The target is the protein component of ribonuclease P from a Terrabacteria group bacterium: MKKEYRVRKHREFDRIIHAGAKVKTPHYTIYVEKAEGQPHARIGLAVSKKNGNAVTRVRIKRQVRAMVSRHFDGKPRLNLIIVIRPSFSPSQKQGNEEELAKALAQIKDTAIE

The starting binder is a nanobody of 123 residues: QVQLVESGGGLVQAGGSLRLSCAASGRTFSNLAMGWFRQAPGKERESVAAISWIGGRTHYADSVKGRFTISRDNSKNTVYLQMNSLKPEDTAVYYCAASQQVSWGSESYYDYWGQGTQVTVSS

Folding the sequences together gives this model.
Amino acid sequence: MKKEYRVRKHREFDRIIHAGAKVKTPHYTIYVEKAEGQPHARIGLAVSKKNGNAVTRVRIKRQVRAMVSRHFDGKPRLNLIIVIRPSFSPSQKQGNEEELAKALAQIKDTAIE
Amino acid sequence: QVQLVESGGGLVQAGGSLRLSCAASGRTFSNLAMGWFRQAPGKERESVAAISWIGGRTHYADSVKGRFTISRDNSKNTVYLQMNSLKPEDTAVYYCAASQQVSWGSESYYDYWGQGTQVTVSS
Repeated sequence: MKKEYRVRKHREFDRIIHAGAKVKTPHYTIYVEKAEGQPHARIGLAVSKKNGNAVTRVRIKRQVRAMVSRHFDGKPRLNLIIVIRPSFSPSQKQGNEEELAKALAQIKDTAIE
Repeated sequence: QVQLVESGGGLVQAGGSLRLSCAASGRTFSNLAMGWFRQAPGKERESVAAISWIGGRTHYADSVKGRFTISRDNSKNTVYLQMNSLKPEDTAVYYCAASQQVSWGSESYYDYWGQGTQVTVSS
């Protein structure tokens, strides 16, 4: 995922998690807001330290980024934060992807103006 | 954090119309899904209409479809319920509610509630 499509600042993470609309699933909580002044979506990931050590958390982020790239086209003007819950297991690849894809579809459907 | 105040209730004859308003104050209104609920005497509170956090999706109870319209104006931090072709069965206290979740329909999704406004439809 290109850097321009990432939410990077801690303040933006905090704002979106605090005030955004949300979708909660067994392994993810996704916060969303309408983005202003940008031509496309931006996406940030947060992985709990409870998911494992630094190597494990990097692996989880890589898996989820790949799934987001397959299931979210980045065209909607939205800011998303995907919080990966402690219950997430990277070994459950098909189930993780199906769950995320459904949540992203729900966000896109409810974000229609 | 979010306060909701309903207005526009009153007494109206069957077949008439009313427009309810719900003014929101506090946190960002544009990130909240909004709903209208109603409670008739001796009955459980029920969902009437809901509108998505951005405004493009709506849902209605079967008993009000085609007669009621929910809408929102984010510049005024207000959600509306236009009620047409009113029936005596629509008599209830109407509550405005708000949720941070993108889902709607279940009362349990709504975190913030107004005090309610009475609507009475006479024969």

The site on the target spans a helix end (I16 to A19), the turn at G20, neighbouring strands (A21 to V23, Y31 to K34, L78) and the C-terminal helix and tail (Q106 to E113). Numbering runs sequentially along each chain, without an antibody numbering scheme. All structures and effects on binding here are computed, not measured.

## Round 1: R27F

Binder R27, in CDR1, hydrogen-bonds to the backbone of target H18. The prediction is that R27F weakens binding. The variant has no reliable pose, but phenylalanine cannot donate that bond, a likely cause.

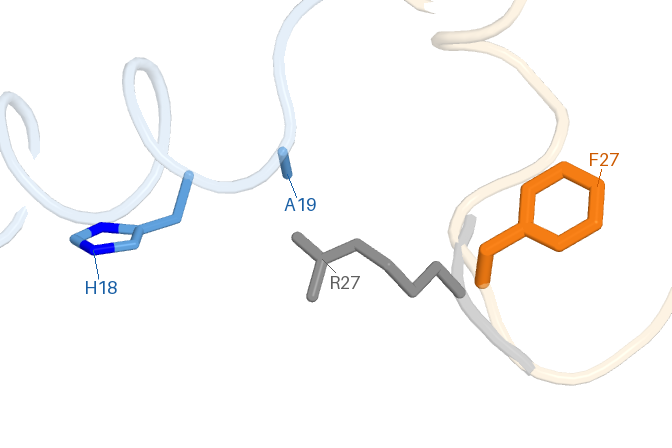
R27F near target H18 and A19, with the old side chain gray, the new one orange and target residues blue. Here and below, any dashes link polar atoms that lie close in one sampled model; some don't hold up in repeat predictions, and the text doesn't count them.

## Round 2: R27Y and S103A

Tyrosine replaces the same arginine, and alanine replaces CDR3's S103, which hydrogen-bonds to target Q106. Applied to the starting binder, the pair is predicted to be detrimental. The pose is uncertain, and either polar contact could account for the loss.

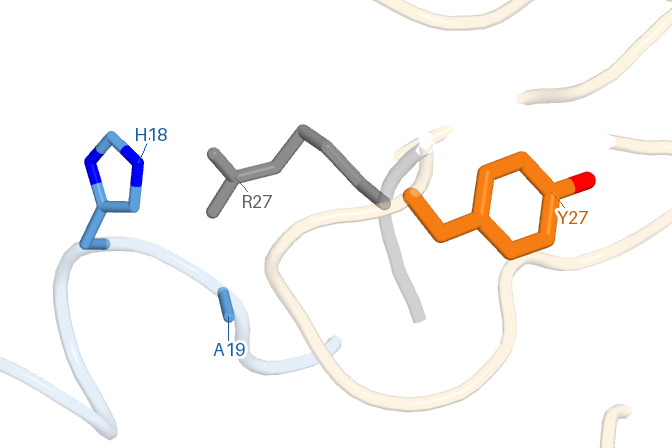
R27Y, laid onto the earlier pose, near target H18 and A19.

## Round 3: R27H

Histidine now replaces the arginine that reaches target H18. R27H is expected to render the binder less potent, and no dependable pose emerges. Histidine can donate a hydrogen bond, so arginine's reach or charge probably matters too.

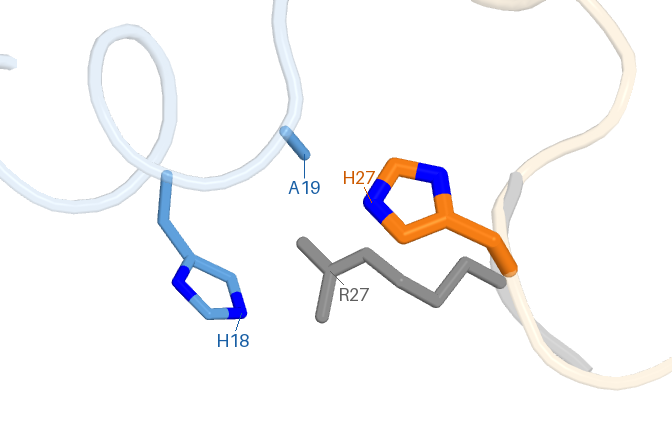
R27H, laid onto the earlier pose, near target H18 and A19.

## Round 4: Q100R

Binder Q100, in CDR3, hydrogen-bonds to the backbone of target G20 and pairs main chain to main chain with K22. The Q100R variant is a keeper: it is predicted to bind far better and becomes the running best.

Arginine retains those bonds, adds bonds to the backbones of target I17 and H18, and lies against K22. Helix ends expose carbonyl oxygens, and a long, positive donor seems well suited to capping them. The gain comes despite lost contacts of binder W53, I54 and Q101 with target A111, K34 and K22, respectively.

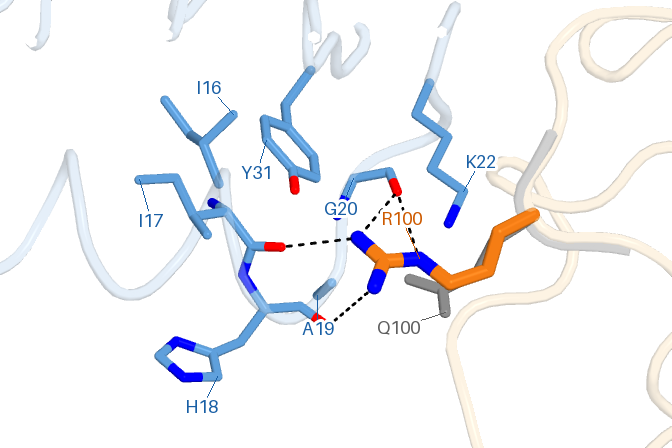
Q100R among target I16 to G20, K22 and Y31.

## Round 5: N31Y and G56A

Binder N31, in CDR1, bonds to the backbone of target A19 and touches G20, while G56, in CDR2, shares a main-chain bond with target I112. These edits are expected to weaken binding greatly. No pose is trustworthy. Tyrosine may fit asparagine's place poorly, or alanine may restrict a turn that needs glycine.

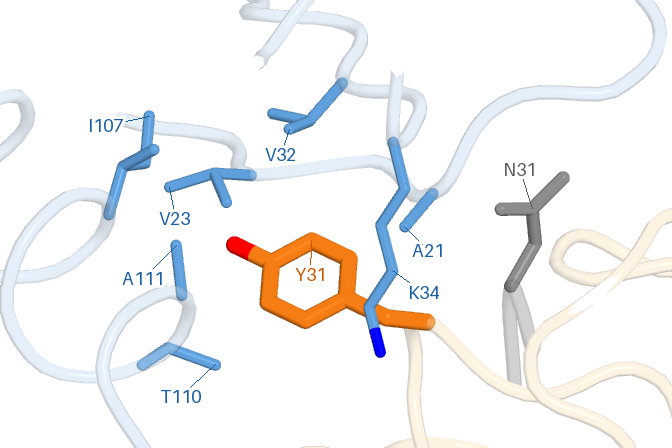
N31Y with target A21, V23, V32, K34, I107, T110 and A111.

## Round 6: W53E, G56S and R100N

Binder W53, in CDR2, rests against target A21, V32, E33, L78 and T110, and hydrogen-bonds to T110. G56 bonds to target I112, and R100 caps the helix end. Applied to the running best, the edits are predicted to be highly detrimental, and the pose is unresolved. Putting a charge on a largely nonpolar patch and shortening the cap are both plausible causes.

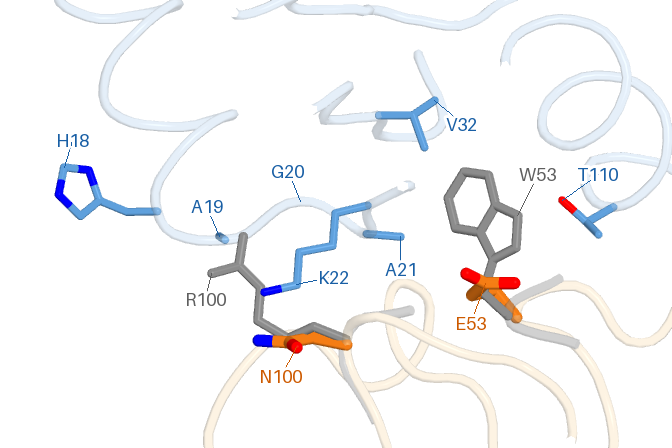
W53E and R100N, laid onto the earlier pose, near target H18 to K22, V32 and T110.

## Round 7: I54T and R57Y

In CDR2, I54 touches target A111 and E113, and R57 forms a salt bridge with target D109. In the model, these edits render the binder far less potent. It cannot be placed confidently. Tyrosine cannot make the salt bridge, though threonine may share the blame.

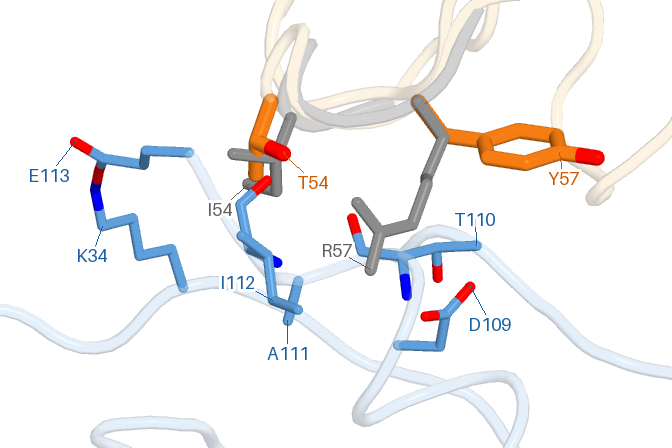
I54T and R57Y, laid onto the earlier pose, near target K34 and D109 to E113.

## Round 8: N31R and R57K

These edits replace the binder's asparagine at target A19 and G20 and its arginine at target D109. The variant is dropped, with far worse predicted binding and no settled pose. Lysine preserves the charge, so the trouble may be its different bonding geometry or the longer side chain at 31.

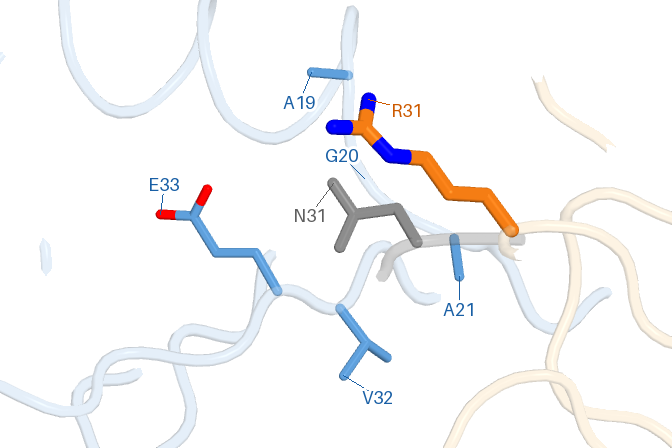
N31R near target A19 to A21, V32 and E33.

## Round 9: I54G, S103D and S106D

Binder I54 touches target A111 and E113, S103 only grazes target Q106 and T110, and the binder's S106, in CDR3, has no steady contact. The prediction is that these edits strengthen binding, and all three enter the running best.

CDR2 rearranges: the main chains of G54, G55 and G56 now bond to that of target T110, as does binder S52. G56 gives up target I112, and W53 loses its bond to the T110 backbone but gains contact with K34. Binder N31 reaches target A21, D103 rests against T110, and D106 stays clear of the target. Glycine plausibly lets the loop close around the helix end, but no edit can take sole credit.

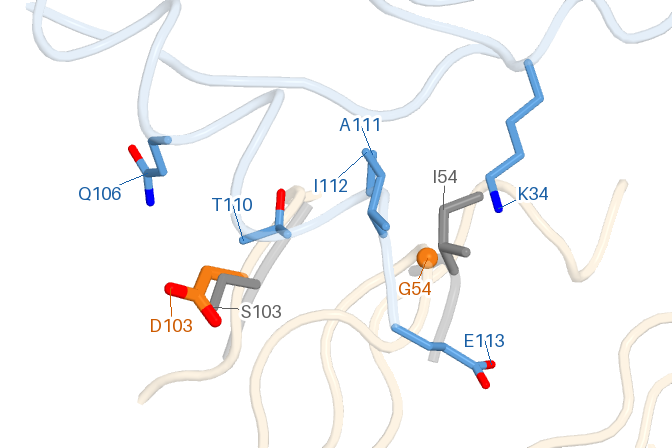
I54G and S103D with target K34, Q106 and T110 to E113.

## Round 10: G54H, G55Y and D103E

Binder G54 and G55 bond to the main chain of target T110, which D103 also touches. Applied together, the edits are predicted to be strongly detrimental.

H54 leans on target K34 and Y55 skims E113. The bonds from binder S52 and positions 54 to 56 to T110 disappear, along with V102's contact there. E103 touches target Q106 and T110 and bonds to Q106, which apparently cannot offset the loss of CDR2's grip.

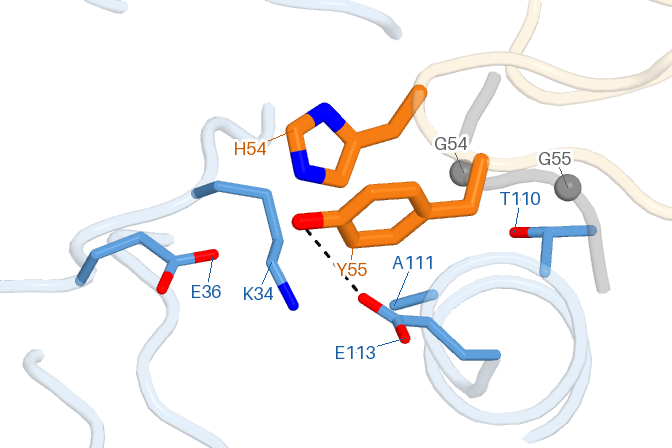
G54H and G55Y near target K34, E36, T110, A111 and E113.

## Round 11: G54D, R100L and V102Y

Binder G54 bonds to target T110, and R100 caps the helix ending near H18. V102, in CDR3, nestles among target A21, K22, V23, Q106 and T110 and pairs with the K22 backbone. The edits are expected to render the binder far less potent. The pose is unreliable. Leucine cannot cap a helix, tyrosine may overfill valine's space, and aspartate may strain the turn.

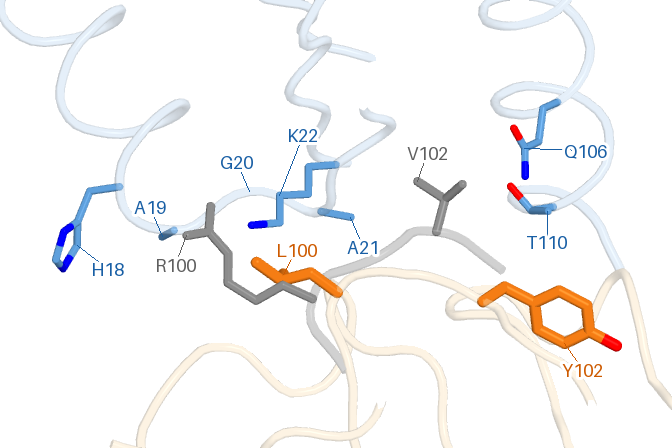
R100L and V102Y, laid onto the earlier pose, near target H18 to K22, Q106 and T110.

## Round 12: G56D and R100W

Binder G56 bonds to the main chain of target T110, and R100 to those of I17, H18, G20 and K22. This variant is dropped, as it is predicted to bind far worse and has no credible pose. Tryptophan would relieve arginine's like-charge approach to K22, but probably cannot reproduce the cap. Losing the glycine may also matter.

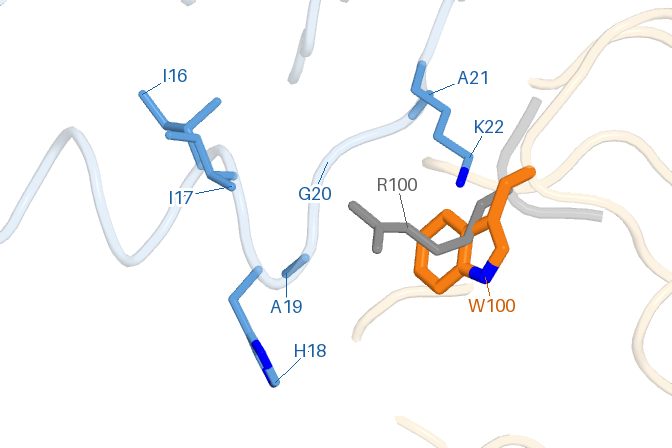
R100W, laid onto the earlier pose, near target I16 to K22.

## Round 13: D103A

Binder D103 rests against target T110. The expectation is that D103A weakens binding sharply. The pose becomes uncertain, and so modest a contact hardly explains the size of the effect. Aspartate may help shape CDR3 or complement this lysine- and arginine-rich target.

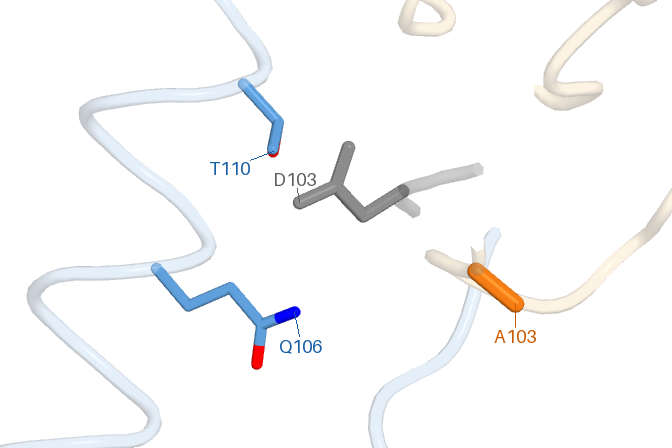
D103A, laid onto the earlier pose, near target Q106 and T110.

## Round 14: G54H and G55Y

The binder's glycines at target T110 change as in round 10, this time with D103 retained. Applied alone, the pair is predicted to be severely detrimental, with no firm pose. D103E is therefore not needed for a large loss, and bulk in this turn is the likely problem.

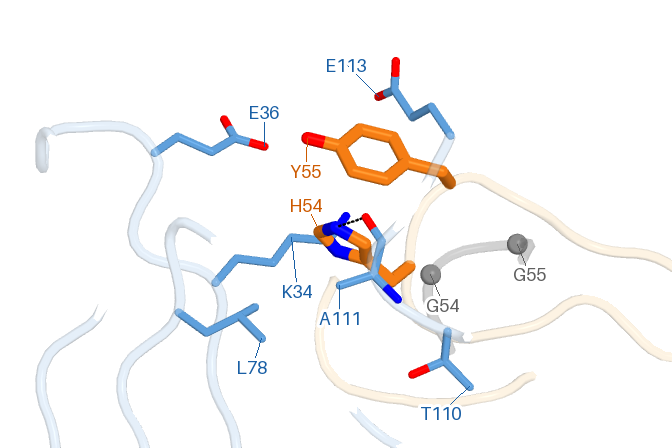
G54H and G55Y with target K34, E36, L78, T110, A111 and E113.

## Round 15: D103F

Phenylalanine replaces the binder's aspartate beside target T110. D103F is predicted to render the binder far less potent, and its placement is doubtful. Since small and large nonpolar replacements both fare badly, polarity or charge seems more important here than size.

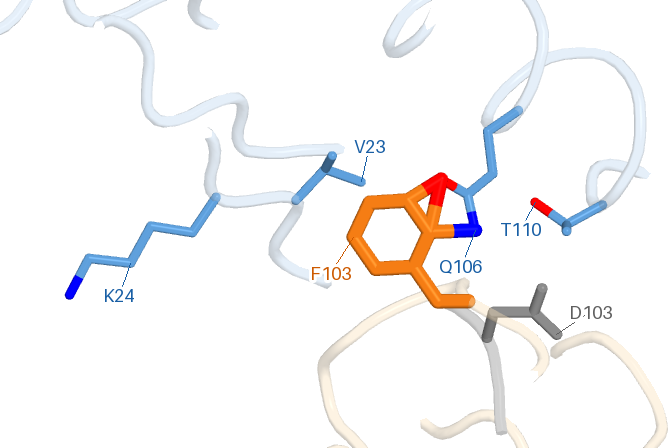
D103F near target V23, K24, Q106 and T110.

## Round 16: W104A and Y109E

Binder W104 and Y109, both in CDR3, have no steady target contact in the running best, although W104 touched target T110 at the start. The variant is a keeper: it is predicted to bind better, and both edits carry forward.

Neither new residue holds a target contact. Binder N31 loses its touch on target A21, and R57 loses packing against D109 while keeping the salt bridge. The contacts do not explain the gain, which might reflect loop shape or added negative charge.

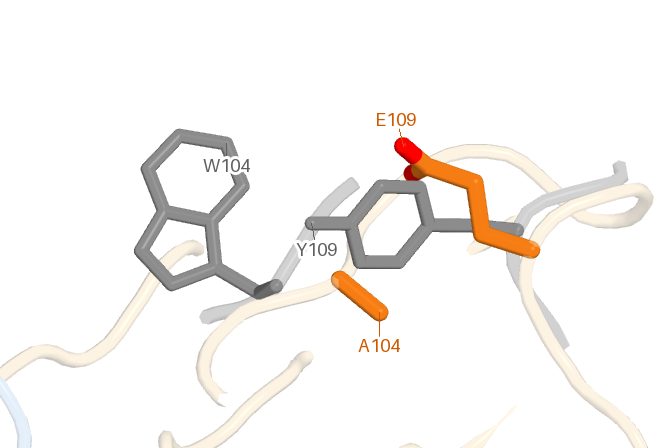
W104A and Y109E, with no target residue close enough to draw.

## Round 17: R27H and N31F

Binder R27 bonds to the backbone of target H18, while N31 bonds to that of A19 and touches G20. The prediction is that these edits weaken binding. H27 makes no lasting contact, and F31 lies against target K34 instead. That packing seems a poor exchange for the backbone bonds.

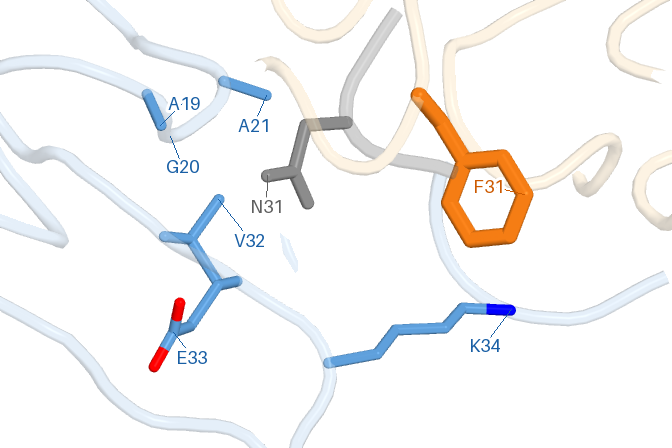
N31F near target A19 to A21 and V32 to K34.

## The best design

The round 16 design is the best overall, with a confidently modelled interface and far better predicted binding than the start. It carries I54G, Q100R, S103D, W104A, S106D and Y109E.

Its sequence is: QVQLVESGGGLVQAGGSLRLSCAASGRTFSNLAMGWFRQAPGKERESVAAISWGGGRTHYADSVKGRFTISRDNSKNTVYLQMNSLKPEDTAVYYCAASRQVDAGDESEYDYWGQGTQVTVSS

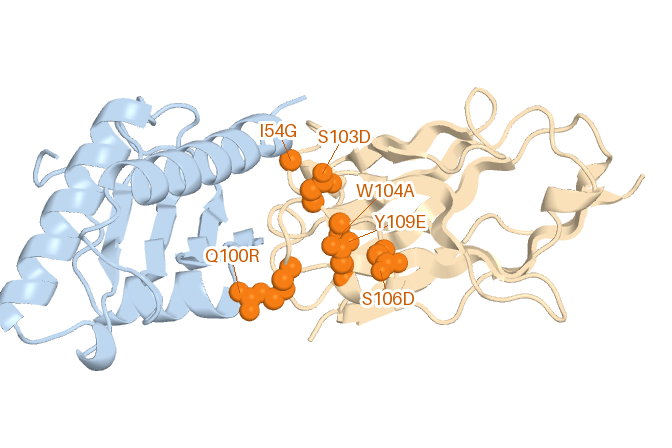
The final complex, with the target pale blue, the binder pale orange and side chains that differ from the start as orange spheres.

## What this target wants

The predictions favor a binder that satisfies exposed backbone at the target's helix ends. At target I17 to G20, that means arginine at binder positions 100 and 27 and asparagine at 31. At target T110, it means S52 and a glycine turn from 54 to 56, with R57 pairing with target D109.

Between these ends, the favored designs keep a large aromatic, W53, against target A21, V32 and L78, and a compact nonpolar residue, V102, beside V23. The main chains of binder 100 and 102 pair with target K22. Aspartate is favored at binder 103, while the edits at 104, 106 and 109 are supported only in combination.

The predictions argue against rings at binder 27, nonpolar residues at 103 and bulk in the glycine turn. Replacing N31, W53, R57, R100 or V102 also looks risky, although that evidence comes from combined edits.